# An antibody Fv against a DUF3024 protein

The target was a DUF3024 domain-containing protein from Flavilitoribacter nigricans, or possibly one domain of it.

Target sequence: MLEKVAQIFKLQHRNQHLYVMEEKQALAKARYYAMEYVEENRPPLHLRDKVDLGFSLDNRELRIFEIRPVYNDPEIKIESDVARAKYIKSRDIWKVYWKRANGNWEPYRPGGDSEVDDITEFFSLLDEDKYGAFWG

Starting Fv: VH: EVQLVQSGAELKKPGESLKISCKASGYDFTGFHIVWVRQMPGEGLEWMGSIDPDDSDARYSLSFEGRVTFSVDKSTTTAYLQWSSLKVSDSAIYYCARLIEAEPGNYFLLPWGQGTLVTVSS VL: DIVMTQSPSSLSASVGDRVTITCRASQSIGNKLNWYQQKPGKAPKVLIYAASIRLSGIPSRFSGSGSGSHFTLTISSLQPEDFATYYCQELVSPDTSTFGQGTKVEIK

The predicted pose of the binder on its target:
């Protein structure tokens, strides 16, 4: 009885440890591929003062955004979010969102499902942009 | 380097006149409206109105029309807020701010001045 | 006149908490809604305009959403420097504007 209970507690602690390791790996991969995606897709240097790309990864949420100047003062820059991927720790997956014209986020369902198992699939969706949801 | 620098704190008596200043630097002064905002002690922000420095066209919120006057001096890139006769209820912090048009129809305030404290008491 | 109502008027939170502040307009204002942060003794600082667009240099933990008459500001993981008062502002016309009454975010 006590040995079986101790084994169950060890397995539960091991599973929690696995979730923490899976999350760290998923976030590190997301940061790496986001850096790569931005470098590969940002405009040439001479155009970057008019439009550029950036990313952020905070609180298990990856965002890809455009950087643009404001209309009447080009020294002021803004960040206009284009795409969002939210990491779901319990399932080790990412949910993908797109931004509507009214500023609201909606799940991106190109085939009825807004989930991807690997963050590289998220970047493939951005490159495909089947419906013009991200790049228009 | 875009800055709005306001004049220092004022201690006044009821019935006195007052003119406070907002000195702009680092941008084309005539290209942007200047907005005045009041903050009464312990309270929120109130839009008082705005002035276009290009033609001195001033627009006032209903609560402030007839109570204050906005003006500008293009040669010193300075906006002014003035009262002809202060009341105790005019005690507040007064901010100036620059009105940005980020895209047609979407506006916000950037930068703000540091504020001018006006205290009116007997 | 457009009335802007924020809720809550104040809240207490710990570092790391997710904080949500709401702002309601008495009529539809489209996306013409701004968010400002003000620390004691300081001028307000714009965080977000057009309901959801962040100024460069504002941390990504700040996000805005909503349109029409219901808007939210979210701070996904509150930091020590985020304890401040937050104001929404409608700016439908460049001639006049209304601020919400403010929401004070305090350390628990």
């Amino acid at each position: 009885m006590l040995e079986k209970v101790a084994q169950i507690f060890k397995l539960q602690h091991r599973n929690q440890h696995l979730y923490v390791m899976e999350e760290k790996q998923a976030l590190a991969k997301a940061r790496y591929y986001a850096m790569e995606y931005v470098e590969e897709n940002r405009p040439p240097l001479h155009l970057r003062d008019k439009v550029d790309l950036g990313f952020s990864l905070d609180n298990r949420e990856l965002r890809i955004f455009e950087i643009r100047p404001v209309y009447n003062d080009p020294e002021i820059k803004i960040e206009s979010d284009v795409a969002r991927a939210k990491y779901i720790k319990s399932r080790d997956i990412w949910k993908v969102y797109w931004k509507r014209a009214n500023g609201n986020w909606e799940p991106y369902r190109p085939g009825g499902d807004s989930e991807v198992d690997d963050i590289t699939e998220f970047f493939s969706l951005l490159d495909e942009d089947k419906y013009g949801a991200f790049w228009g | 380097e875009v800055q709005l620098v306001q004049s220092g704190a004022e201690l006044k008596k009821p019935g006195e006149s007052l003119k406070i200043s907002c000195k702009a630097s680092g941008y084309d002064f005539t290209g942007f409206h200047i907005v005045w905002v009041r903050q009464m002690p312990g309270e929120g922000l109130e839009w008082m109105g705005s002035i276009d420095p290009d033609d001195s066209d001033a627009r006032y919120s209903l609560s402030f029309e007839g109570r204050v006057t906005f003006s500008v001096d293009k040669s010193t890139t300075t906006a002014y807020l003035q009262w002809s006769s202060l009341k105790v209820s005019d005690s507040a912090i007064y901010y100036c701010a620059r009105l940005i048009e980020a895209e047609p129809g979407n506006y916000f305030l950037l930068p703000w001045g540091q504020g001018t404290l006006v205290t009116v008491s007997s | 006149d457009i009335v802007m109502t924020q809720s809550p008027s104040s809240l207490s939170a710990s570092v790391g908490d997710r904080v949500t502040i709401t702002c309601r307009a008495s009529q539809s204002i489209g996306n013409k809604l701004n968010w400002y942060q003000q620390k004691p003794g300081k001028a307000p600082k714009v965080l977000i305009y057009a309901a959801s667009i962040r100024l460069s240099g504002i941390p990504s933990r700040f996000s805005g959403s909503g349109s029409g008459s219901h808007f939210t500001l979210t701070i996904s993981s509150l930091q020590p420097e985020d304890f401040a008062t937050y104001y929404c502002q409608e700016l439908v016309s460049p001639d006049t504007s209304t601020f919400g009454q403010g929401t004070k975010v305090e350390i628990k």

All structures and effects described here came from comparing predicted models, and none was measured. Numbering is sequential along each chain and follows no antibody scheme. Binder residues are labelled VH or VL.

The site lay along a loop and its neighbouring strands. The target's V70, Y71, N72, D73 and I76 faced VH, chiefly CDR-H3, while its K77, I78 and E79 ran beside VL's CDR-L2, with its K99 nearby. Each mutant was made from the best design so far, the incumbent, and compared with it.

## The contacts at target K99 and I76

The first mutant combined VH D57E with VL S52D and was predicted to bind more tightly than the starting design. VH 57, in CDR-H2, had no lasting contact with either side chain. In CDR-L2, the serine's hydrogen bond to target K99 gave way to a salt bridge, and the aspartate also hydrogen-bonded to target W105. Smaller contacts formed elsewhere, while VL R54 lost a salt bridge to target D81. The new charge pair was a plausible source of the gain, but the substitutions were not tested apart. Both were carried forward.

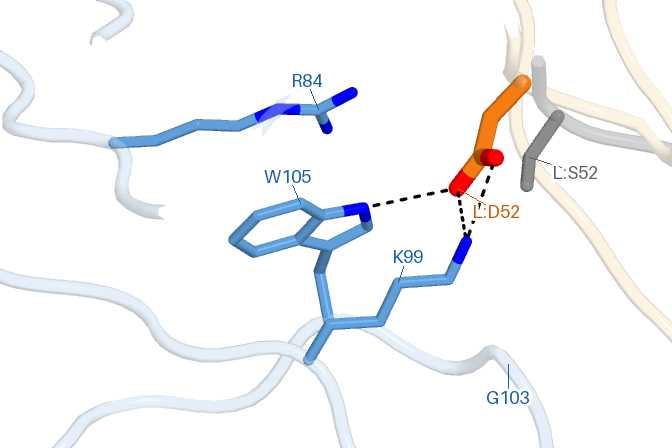
VL S52D near target K99 and W105, with the old side chain in gray, the new one in orange and target residues in blue. Dashes in these pictures mark polar contacts in a single prediction; a bond that most other predictions lack is treated as absent in the text.

VH L110I left predicted binding about the same. This CDR-H3 leucine had rested against target I76, which the isoleucine only grazed. Moving the side chain's branch point apparently loosened a contact that could tolerate it. The incumbent kept leucine.

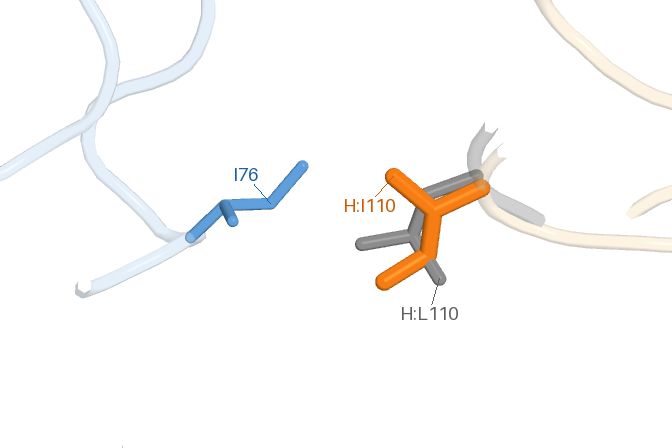
VH L110I beside target I76.

## The backbone pairings at target E79 and Y71

With VL R54I, the Fv was predicted to bind far more weakly. The CDR-L2 arginine had paired its backbone with target E79 and formed a salt bridge to it, despite lying near the like charge of target R63. The mutant had no reliable docked position, so its contacts could not be read. A short, β-branched hydrocarbon may have been a poor substitute for a long, flexible cation in these polar surroundings. It was discarded.

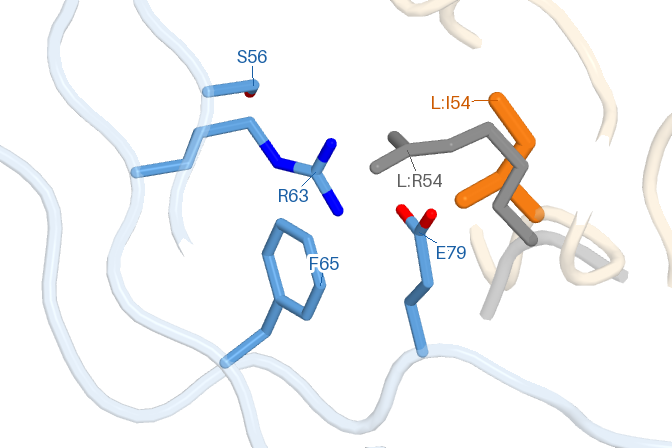
VL R54I with target S56, R63, F65 and E79.

VH A102W was also predicted to bind much more weakly, and the model could not place the Fv with confidence. The CDR-H3 alanine had touched target V70 while its backbone hydrogen-bonded to that of target Y71. Such pairing holds two chains close together, probably too close here for an indole ring. Alanine stayed.

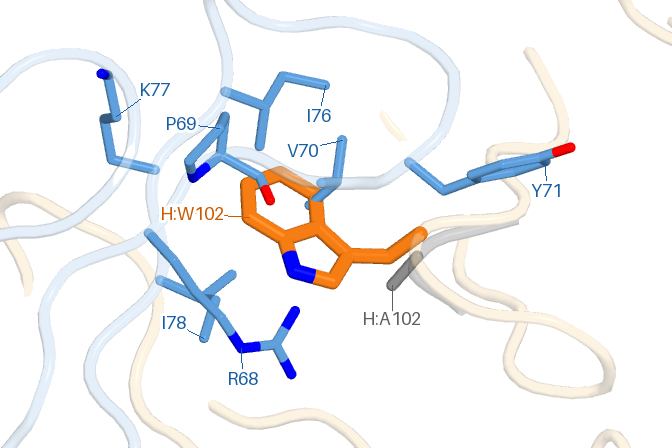
VH A102W, laid onto the earlier design's pose, with target V70, Y71 and I76.

## CDR-L2 and the strand at target K77 to E79

The VL S56F mutant was predicted to bind more tightly. Serine had lain against target K77 and hydrogen-bonded to its backbone through both main chain and hydroxyl. Phenylalanine gave up the hydroxyl bond, kept the main-chain one, and spread across target I67, K77 and E79. Charged side chains have hydrocarbon stems, and covering these along with an isoleucine probably outweighed the lost bond. Other contacts shifted too, with VL R18 reaching target N59 and VL D52 bridging to target R84. This mutant became the incumbent.

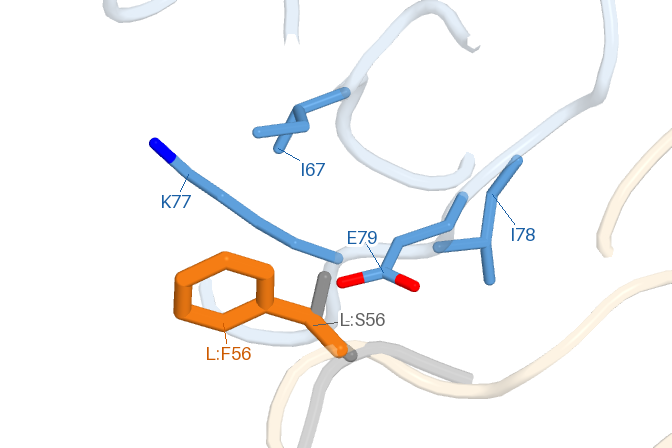
VL S56F with target I67, K77, I78 and E79.

Adding a hydroxyl to that ring, VL F56Y, made little difference to predicted binding. Tyrosine kept the backbone bond and the packing on target I67 and K77, but not that on E79. Its hydroxyl found no partner on the target, and phenylalanine was retained.

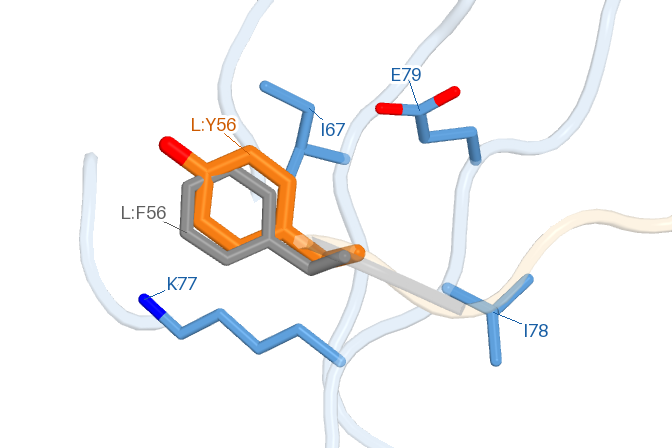
VL F56Y with target I67, K77 and E79.

Together, VL I53L and VL R54V gave a mutant predicted to bind far more weakly, with no dependable pose. The isoleucine had lain against target I78, and the arginine had engaged target E79. Valine, like isoleucine before it, put an uncharged β-branched residue at VL 54, which could have been enough to explain the loss. The leucine's share remained unknown, and neither substitution was kept.

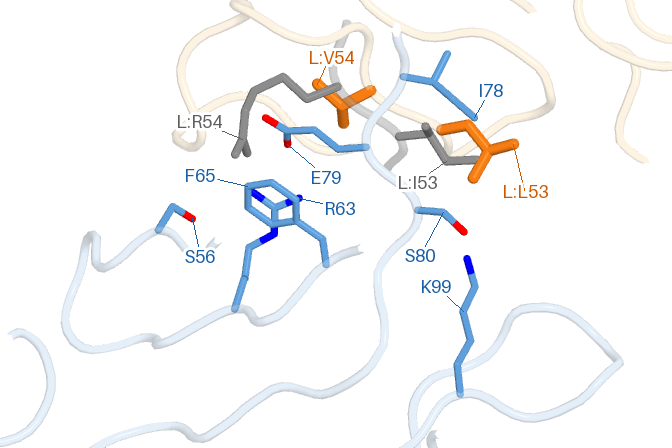
VL R54V and VL I53L with target R63, F65, I78 and E79.

For VL Y49K, the prediction was much weaker binding. This framework tyrosine, just ahead of CDR-L2, had covered target I78 alongside VL I53. No convincing complex emerged with lysine, perhaps because a broad ring had been replaced by a flexible, charged chain against a nonpolar surface. Tyrosine remained.

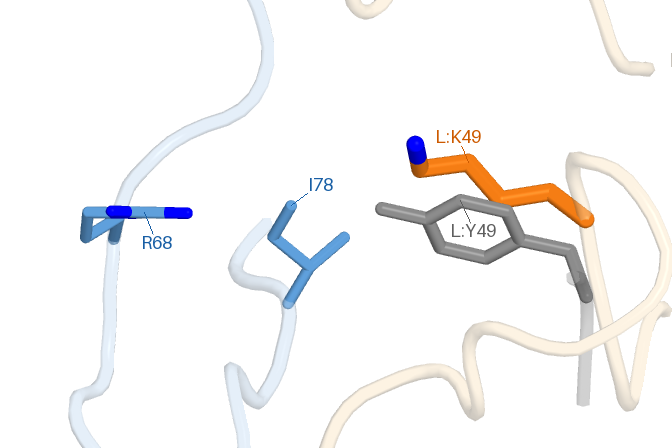
VL Y49K with target R68 and I78.

VL R54K was predicted to bind more tightly. Lysine preserved the backbone pairing with target E79 and packed against that residue, though it formed no salt bridge and still lay near target R63. Elsewhere, VL S76 gained a hydrogen bond to target D58, while the bridge from VL D52 to target R84 and some packing by VL R18 were lost. These contacts did not clearly explain the gain. They did suggest that the salt bridge to E79 was dispensable, and that isoleucine and valine had lacked something else, such as length, flexibility or overall charge. The lysine mutant took over as incumbent.

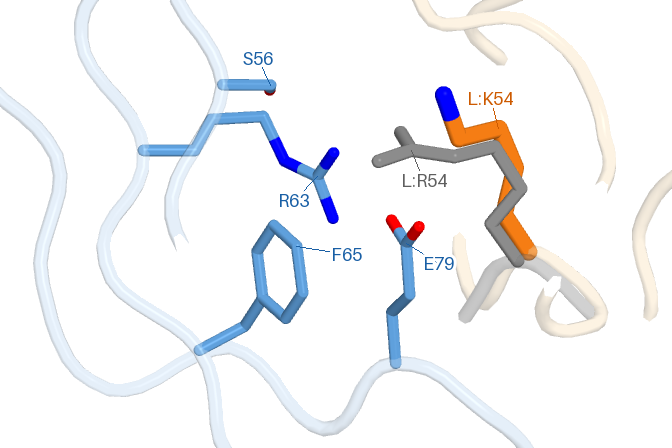
VL R54K with target R63, F65 and E79.

A mutant carrying VH F32L and VL L55T was predicted to bind far more weakly. The CDR-H1 phenylalanine had leaned on target N72, whereas the CDR-L2 leucine had only brushed target I76, K77 and I78. The pair yielded no trustworthy pose, and this result alone could not say which substitution was responsible. Both were set aside.

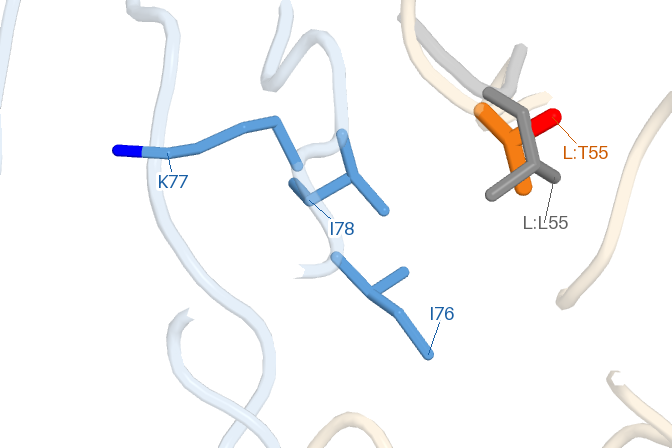
VL L55T with target I76, K77 and I78.

Predicted binding was essentially unchanged by VL F56L. Leucine matched the incumbent's packing on target I67 and K77 and its backbone bond to K77. Since phenylalanine, tyrosine and leucine performed alike, the position seemed to call for nonpolar bulk, aromatic or not. Phenylalanine stayed in place.

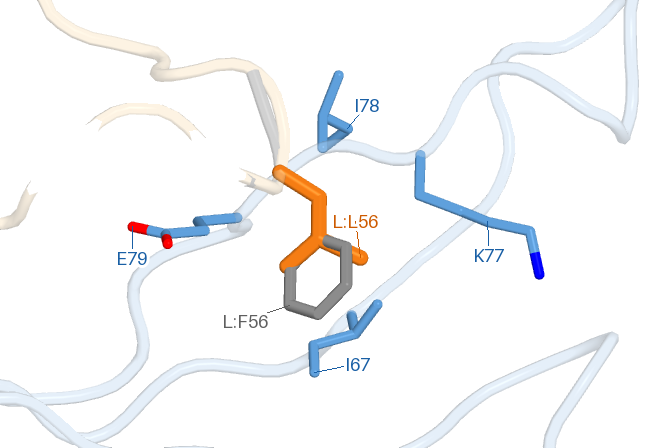
VL F56L with target I67, K77 and E79.

## The charge pairs and the loop at target V70 to D73

VH R98N was predicted to bind much more weakly. The arginine, at the base of CDR-H3, had formed a salt bridge with target D73. Asparagine, shorter and neutral, made no persistent contact with the target. New packing between VH F108 and target I76 apparently did not make up for the lost charge pair, and arginine was kept.

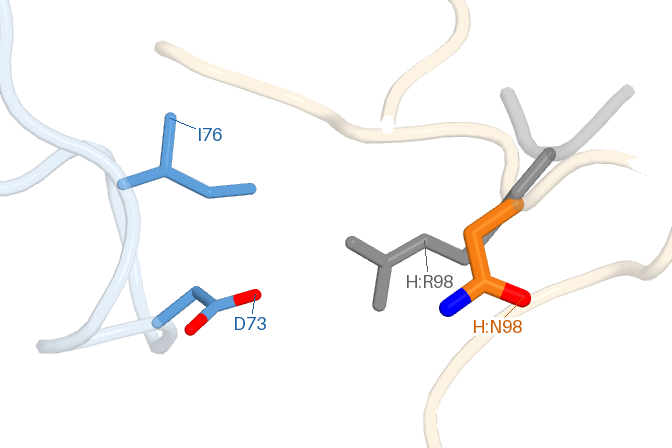
VH R98N with target D73 and I76.

The VL D52Y mutant was predicted to bind more weakly. Tyrosine lay against target K99 and G103, but gave up the aspartate's salt bridge to K99 and hydrogen bond to W105. The loss came despite added contacts from VH F32 and VH E101 to the target loop, suggesting that this spot suited a carboxylate better than a large ring. The incumbent kept aspartate.

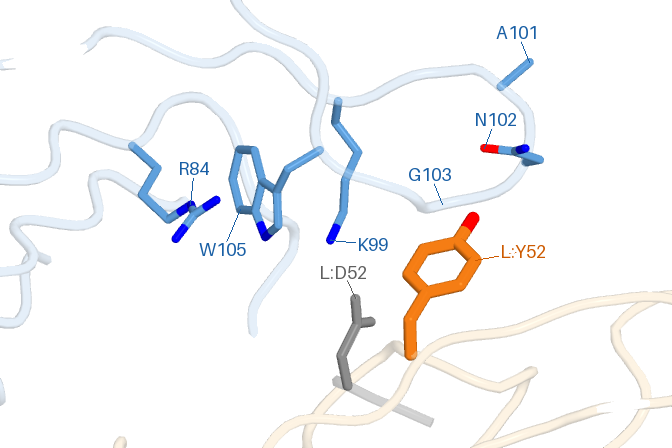
VL D52Y with target K99, G103 and W105.

Weaker binding was also predicted for VH G31A combined with VH A102G. VH 31, in CDR-H1, had no regular contact before or after. Glycine at VH 102 kept the backbone bond to target Y71 but lost the packing on target V70, while VH E101 and VH P104 gained contacts with Y71. The missing methyl group or a more flexible loop may have been the cost, although an indirect effect of VH G31A could not be excluded. Neither was adopted.

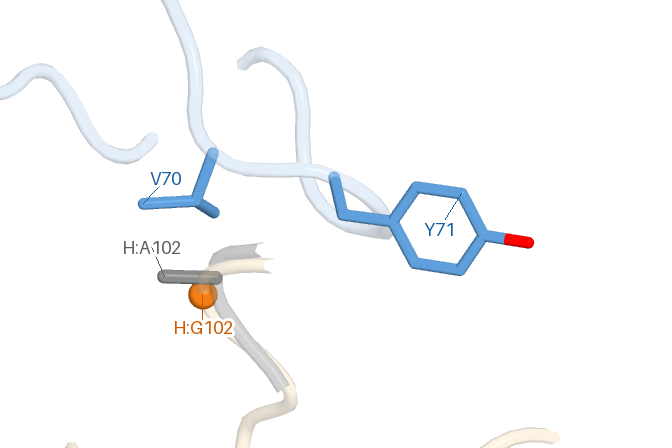
VH A102G with target V70 and Y71.

On its own, VH F32L was predicted to bind about as tightly as the incumbent. Leucine took over the packing on target N72, and VH E101 regained a backbone hydrogen bond to that residue. This pointed to VL L55T, alone or in combination, as the cause of the earlier double mutant's large loss. VL L55's faint contacts could not explain that loss, but its side chain may have helped shape CDR-L2. The incumbent was unchanged.

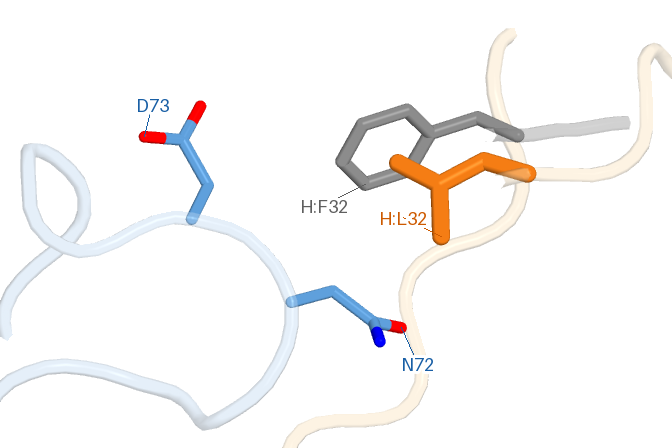
VH F32L with target N72 and D73.

VH R98Y was predicted to bind far more weakly. Like asparagine, tyrosine lost the salt bridge to target D73 and held no contact in its place. That a small and a large neutral residue both fared so poorly implied that the positive charge, delivered at the right reach, was what counted. Arginine was retained.

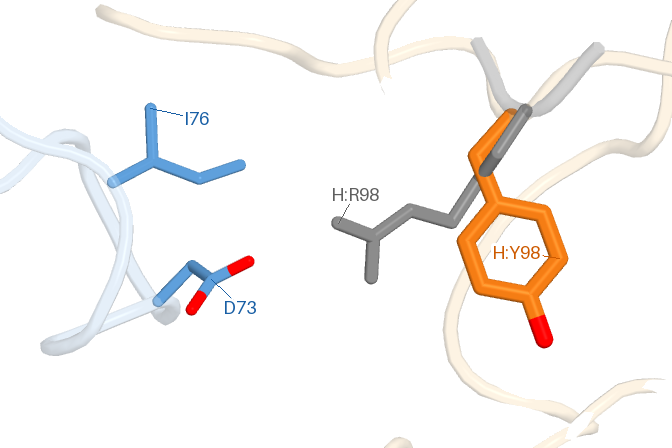
VH R98Y with target D73 and I76.

## The whole interface

The best design carried VH D57E with VL S52D, R54K and S56F. It was predicted to bind far more tightly than the starting Fv, with moderate confidence in the modelled interface.

Final Fv: VH: EVQLVQSGAELKKPGESLKISCKASGYDFTGFHIVWVRQMPGEGLEWMGSIDPDDSEARYSLSFEGRVTFSVDKSTTTAYLQWSSLKVSDSAIYYCARLIEAEPGNYFLLPWGQGTLVTVSS VL: DIVMTQSPSSLSASVGDRVTITCRASQSIGNKLNWYQQKPGKAPKVLIYAADIKLFGIPSRFSGSGSGSHFTLTISSLQPEDFATYYCQELVSPDTSTFGQGTKVEIK

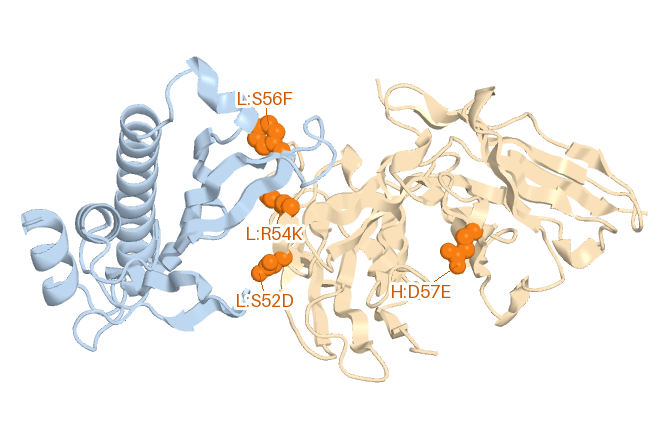
The whole final complex, with the target in pale blue, the binder in pale orange and the side chains that differ from the start as orange spheres.

The predictions favoured a binder that paired its backbone with target Y71, K77 and E79 and answered two target charges, D73 with arginine at VH 98 and K99 with aspartate at VL 52. Along the strand, they favoured tyrosine at VL 49 over target I78 and a sizeable nonpolar side chain at VL 56 over target I67 and K77. VL 54 preferred a long cation, lysine above arginine, and VH 102 did best as alanine against target V70. VL I53 and L55 were safest left alone, though neither was changed in isolation. VH 32 and VH 110 tolerated the nonpolar swaps tried.

The models argued against neutral residues at VH 98, great bulk at VH 102, lysine at VL 49, tyrosine at VL 52, β-branched hydrocarbons at VL 54 and probably threonine at VL 55.